Fitting a minibinder to the strands and loops of a cupin

A surface that mixes greasy and charged side chains poses a double problem: a binder must shield the hydrophobic groups from water while offering partners to any polar groups it buries. Our site, on a cupin from a Clostridiales bacterium, is such a surface, with aromatic and aliphatic side chains lying among several carboxylates.

The target sequence is MDIVEYRGEDYSTVITYESWRVGLIRWAERFERIVYFERHNQTDEVFVLLCGEATLYIADEELNVTEYKMERGILYNVRRAEWHAITLLRDALVMVVENADTTTENSDYVYPDGSPVK

The starting minibinder, 78 residues long, is QEVDESKLSKRQRRMLRFLRFMARSSTGAERFNVEVSEDVILVYDEDGKLLYGALLGEEPFVYGEDGSELLKILAAAQ

Every structure and outcome here is a computational prediction, and none is a laboratory measurement.

At the start, the binder's first helix makes most of the contacts. Its Phe18 rests on target Ile34, Phe37 and Pro112, and its Phe21 on target Tyr57, Val65 and Glu67. Its Arg11 and Arg14 form salt bridges with target Asp113 and Glu62 respectively, while its Ser25 hydrogen-bonds to target Glu67. Each trial is compared with the parent sequence, meaning the best design so far, and only an improvement is carried forward.

Trial 1 combines F18Y, E58Q and E59Q, and the modelled interface deteriorates. The variant cannot be placed reliably on the target, so its contacts are unknown. Tyrosine adds a hydroxyl to a ring in hydrophobic surroundings, while the glutamines remove charge from a binder loop beside target Tyr111. Either change could be costly.

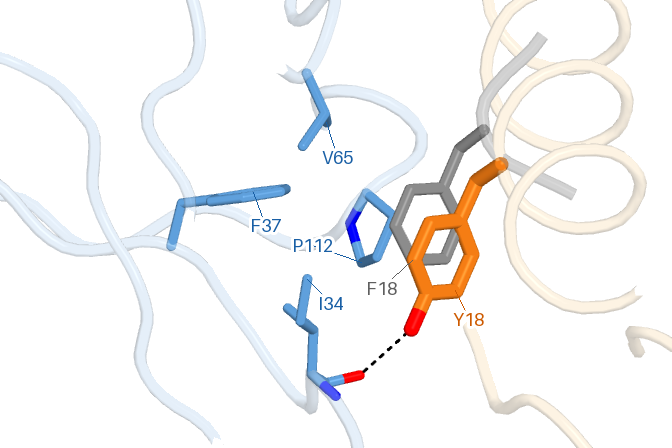
F18Y is shown with target Ile34, Phe37, Val65 and Pro112, with the old side chain gray, the new one orange and target residues blue. In every panel, a dashed line is a polar contact in that particular model; only those that persist from model to model count as bonds in the text.

Trial 2 makes E30D, and the modelled interface improves. This binder loop residue keeps its charge and loses a methylene group, making no lasting target contact in either form. Elsewhere, binder Arg11 loses a hydrogen bond to target Ser115. The contacts do not explain the gain, but Asp30 joins the parent sequence.

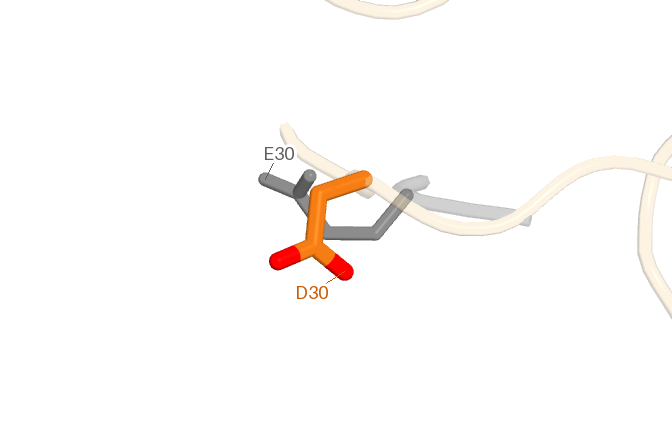
E30D is shown, with no target residue near enough to draw.

With G64T in trial 3, the modelled interface deteriorates. Gly64, in the binder's fourth strand, grazes target Arg33, whereas threonine finds no steady partner. Contacts appear elsewhere, including hydrogen bonds from binder Arg11 to target Ser115 and from binder Arg14 to the backbone of target Glu61. Added contacts evidently do not guarantee a better design, and the cause of the setback is unclear.

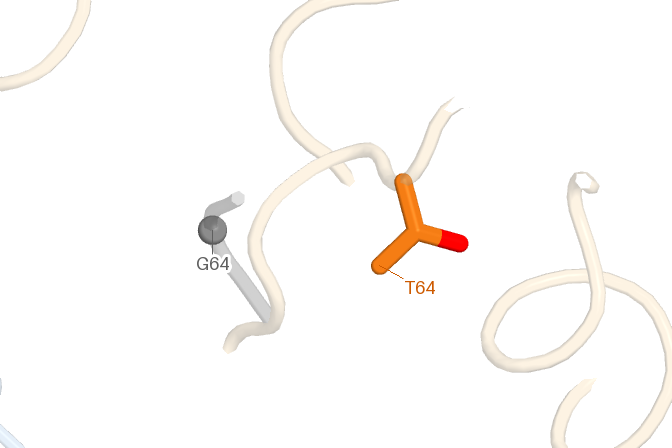
G64T is shown with the old binder laid onto the new pose and no target residue within drawing range.

Trial 4 brings M22L, E58G and P60R, leaving the modelled interface about as good as before. Binder Met22 in the first helix and Glu58 in the loop lose glancing contacts with target Ile34 and Tyr111 respectively, and loop position 60 leaves target Tyr111 and Asp113. Binder Phe61 and Tyr63 gain packing, while binder Phe18 leaves target Phe37. Gains and losses may cancel, and the mutations are not kept.

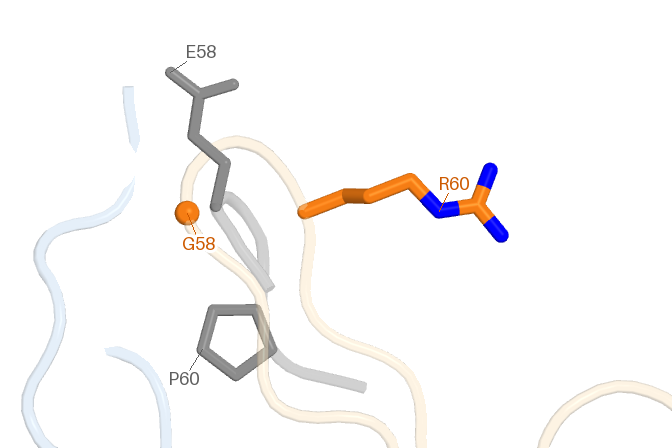
P60R and E58G are shown with the old binder laid onto the new pose and no target residue close enough to draw.

In trial 5, L56D, P60R and A75E together improve the modelled interface. Position 56, in the binder's third strand, gives up a faint contact with target Asp113, and position 75, in its second helix, has no steady contact before or after. Binder Arg60 lies against target Tyr111, where proline also reached Asp113. Binder Phe61 now packs against target Asp113 and hydrogen-bonds to it through its own backbone, and binder Arg11 regains its bond to target Ser115, although the first helix loses some packing. Removing proline may let the neighboring strand settle onto the target loop, but no mutation is isolated. All three enter the parent sequence.

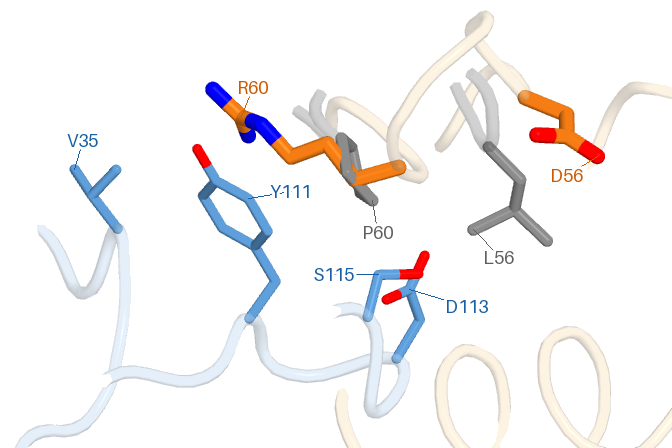
P60R and L56D are shown with target Val35, Tyr111, Asp113 and Ser115.

Trial 6 makes E59A, and the modelled interface deteriorates sharply. The backbone of binder Glu59 hydrogen-bonds to target Ser115 in the parent sequence, but alanine sits against target Pro112 instead. The bonds from binder Arg11 to target Ser115 and binder Phe61 to target Asp113 also vanish. A side chain can thus matter even when its backbone makes the contact, perhaps here because a nonpolar replacement seeks packing and shifts the loop.

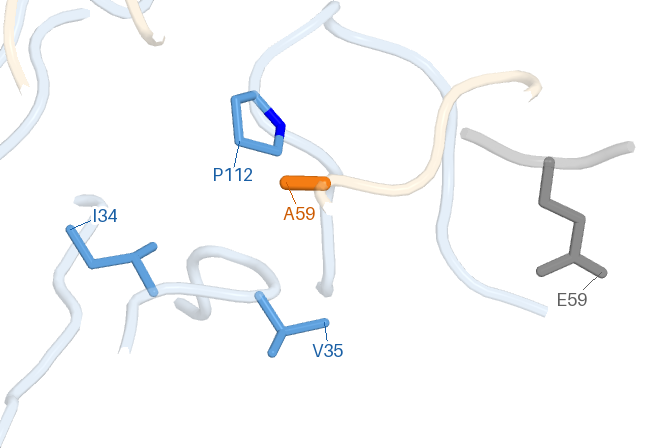
E59A is shown with target Ile34, Val35 and Pro112, the old binder laid onto the new pose.

R11N, S25H and E59Q make up trial 7, where the modelled interface deteriorates greatly. No dependable arrangement of the complex emerges. Asparagine lacks the charge and reach for the salt bridge to target Asp113, histidine is much bulkier than the serine bonded to target Glu67, and glutamine neutralizes binder position 59. Any of these could contribute.

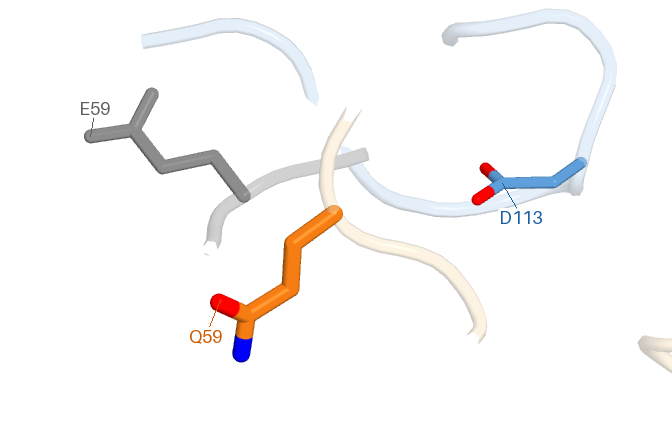
E59Q is shown with target Asp113.

Trial 8 pairs S25L with R60E, and the modelled interface deteriorates. Binder Leu25 touches target Glu67 but has no hydroxyl to bond with it, and binder Phe21 loses its contact with that glutamate. Binder Glu60 still lies against target Tyr111, though it brings negative charge near target Asp113. Both the lost bond and charge repulsion are plausible costs.

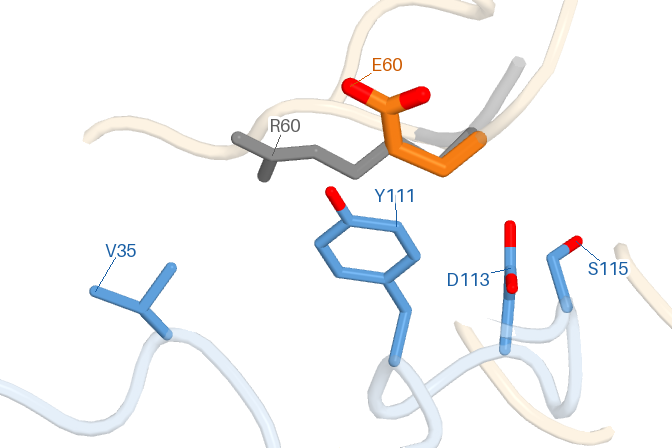
R60E is shown with target Val35, Tyr111, Asp113 and Ser115.

Under R11Y, F21L and F61W in trial 9, the modelled interface deteriorates markedly. Binder Tyr11 merely leans on target Asp113, without arginine's salt bridge or its hydrogen bond to target Ser115. Binder Leu21 reaches only target Val65, whereas the broader ring also covered Tyr57 and Glu67. Binder Trp61 preserves the contacts of phenylalanine, so suspicion falls on the helix mutations, without proof against either.

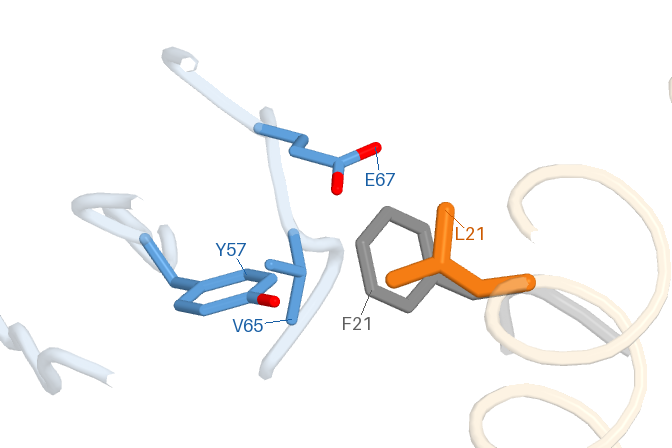
F21L is shown with target Tyr57, Val65 and Glu67.

Trial 10 joins R60E to Y63F, and the modelled interface deteriorates severely. Binder position 60 stays against target Tyr111. In the parent sequence, Tyr63 on the fourth strand packs against target Arg33 and Ile34, bonding through its backbone to the former and also bonding to the backbone of the latter. Phenylalanine loses all of this and meets target Pro112 instead. Since trial 8 also contains R60E and suffers less, the tyrosine hydroxyl probably matters, although Y63F is not tested alone.

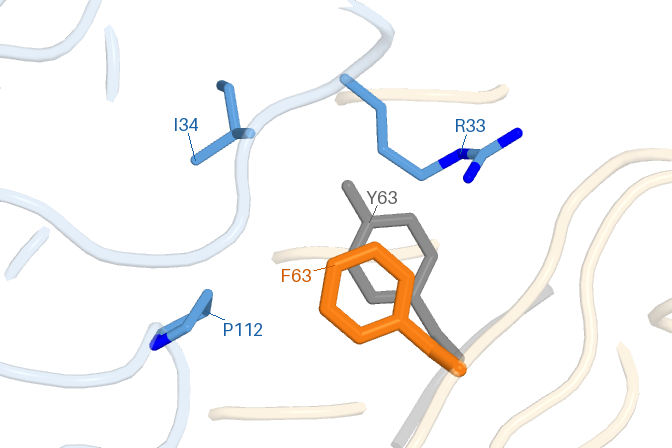
Y63F is shown with target Arg33, Ile34 and Pro112.

When trial 11 combines S25N and Y63F, the modelled interface deteriorates steeply. The binder's placement is too uncertain to give new contacts. The hydroxyl at binder position 63 is again missing, and asparagine, though polar, may not reproduce serine's bonding geometry with target Glu67.

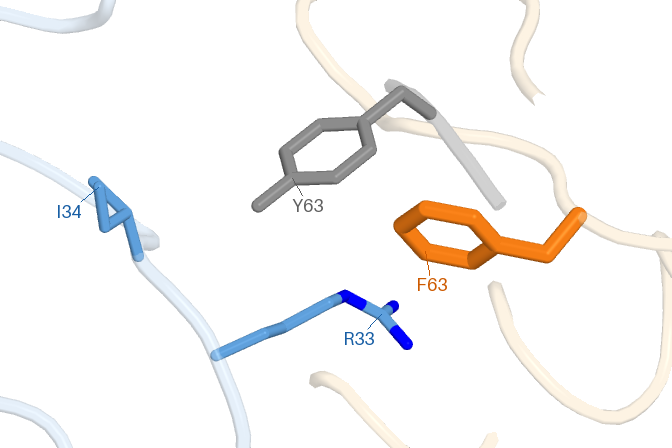
Y63F is shown with target Arg33 and Ile34, the variant laid onto the earlier design's pose.

Trial 12 introduces F18E, E59L and F61V, and the modelled interface deteriorates heavily. Again there is no trustworthy pose. Glutamate at binder position 18 would put a charge against hydrophobic target Ile34, Phe37 and Pro112, where shedding water should be expensive. The other mutations alter residues whose backbones hold target Ser115 and Asp113, so the blame cannot be assigned.

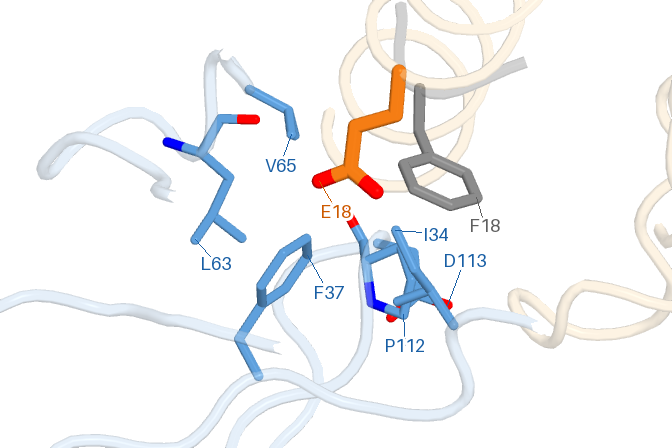
F18E is shown with target Ile34, Phe37, Pro112 and their neighbors, the variant laid onto the earlier design's pose.

E59L stands alone in trial 13, and the modelled interface deteriorates sharply. Leucine trades the backbone bond to target Ser115 for packing against target Arg33. Binder Arg11 and Phe61 lose the same hydrogen bonds as with alanine, and binder Arg60 leaves target Tyr111. Small and large nonpolar replacements fare alike, suggesting that glutamate helps keep this loop aligned.

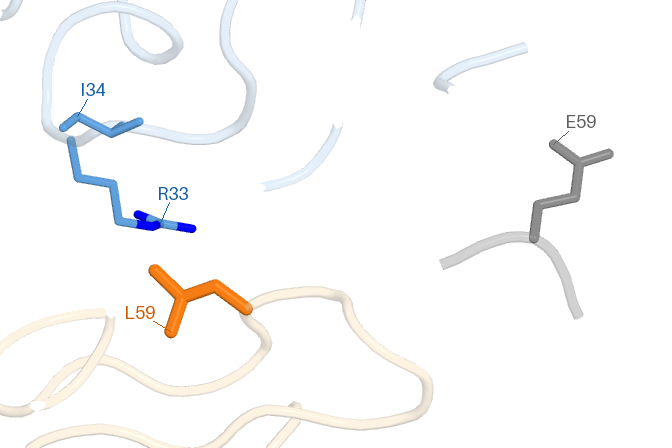
E59L is shown with target Arg33 and Ile34, the old binder laid onto the new pose.

Trial 14 makes S25T and Y63R, and the modelled interface deteriorates greatly. With no reliable placement, we can only reason from the parent sequence. Arginine would replace the ring beside target Arg33 with a like charge, and threonine keeps a hydroxyl for target Glu67 but adds a methyl group that may crowd it.

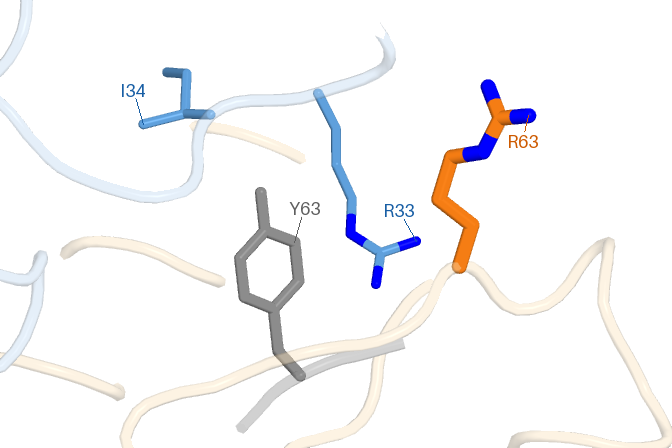
Y63R is shown with target Arg33 and Ile34, the variant laid onto the earlier design's pose.

After F61Y in trial 15, the modelled interface is essentially unchanged. Tyrosine retains both the packing and the backbone hydrogen bond with target Asp113. The extra hydroxyl seems to be tolerated without being useful, and the parent sequence keeps Phe61.

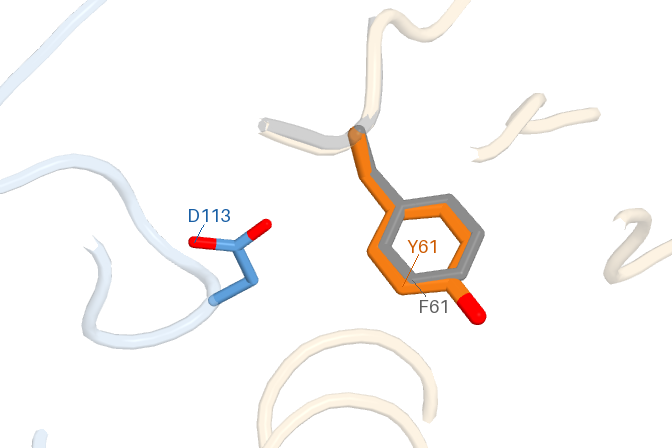
F61Y is shown with target Asp113.

Trial 16 combines L16V and G57N, and the modelled interface improves. Neither binder position, 16 in the first helix or 57 in the loop, holds a steady target contact in the parent sequence or the variant. Binder Arg17 even loses its hydrogen bond to the backbone of target Glu62. The contacts leave this gain unexplained, and both mutations are kept.

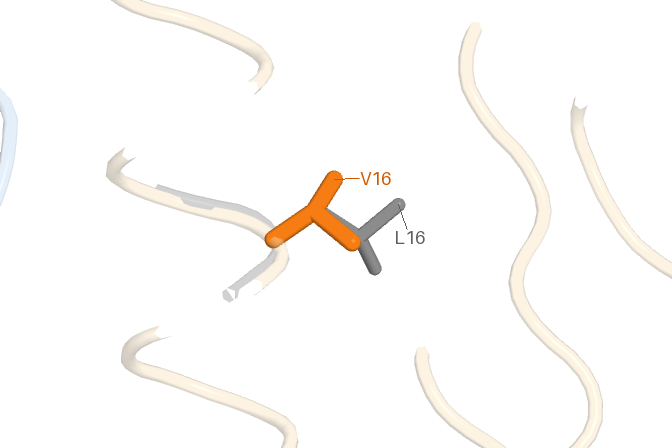
L16V is shown, with no target residue near enough to draw.

The best design is therefore that of trial 16, carrying L16V, E30D, L56D, G57N, P60R and A75E. Its modelled interface is far better than the starting one and is predicted with confidence.

Its sequence is QEVDESKLSKRQRRMVRFLRFMARSSTGADRFNVEVSEDVILVYDEDGKLLYGALDNEERFVYGEDGSELLKILEAAQ

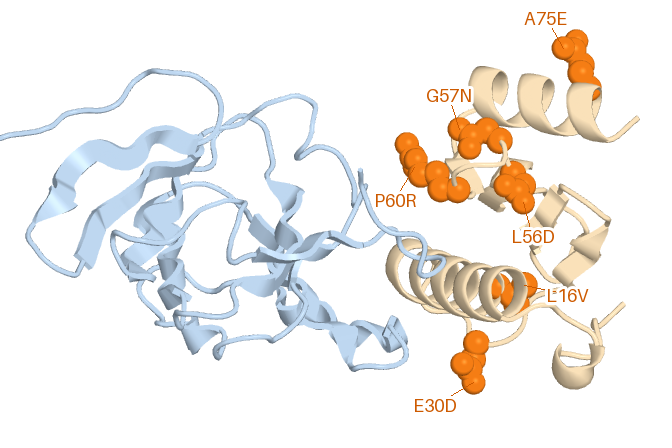
The whole final complex is shown with the target pale blue, the binder pale orange and side chains that differ from the start as orange spheres.

For this target, the predictions favor a helix with hydrophobic rings flanked by polar partners. Binder Phe18 covers target Ile34, Phe37 and Pro112, and binder Phe21 spans target Tyr57, Val65 and Glu67. On either side, the long, positive Arg11 engages target Asp113 and Ser115, and the small Ser25 bonds to target Glu67. These preferences rest on contacts and combined mutations, so each is tentative.

Beside the helix, the predictions favor binder Glu59 with its backbone bonded to target Ser115, binder Arg60 against target Tyr111, phenylalanine or tyrosine at binder position 61 against target Asp113, and binder Tyr63 against target Arg33 and Ile34. Binder Glu65 and Glu69 add salt bridges to that arginine. Positions outside the interface are also worth varying. The clearest thing to avoid is a nonpolar residue at binder position 59, followed by threonine at 64. With less certainty, the predictions also disfavor removing the charge at 11, adding polarity at 18, shrinking 21, enlarging 25, making 60 acidic or replacing the tyrosine at 63.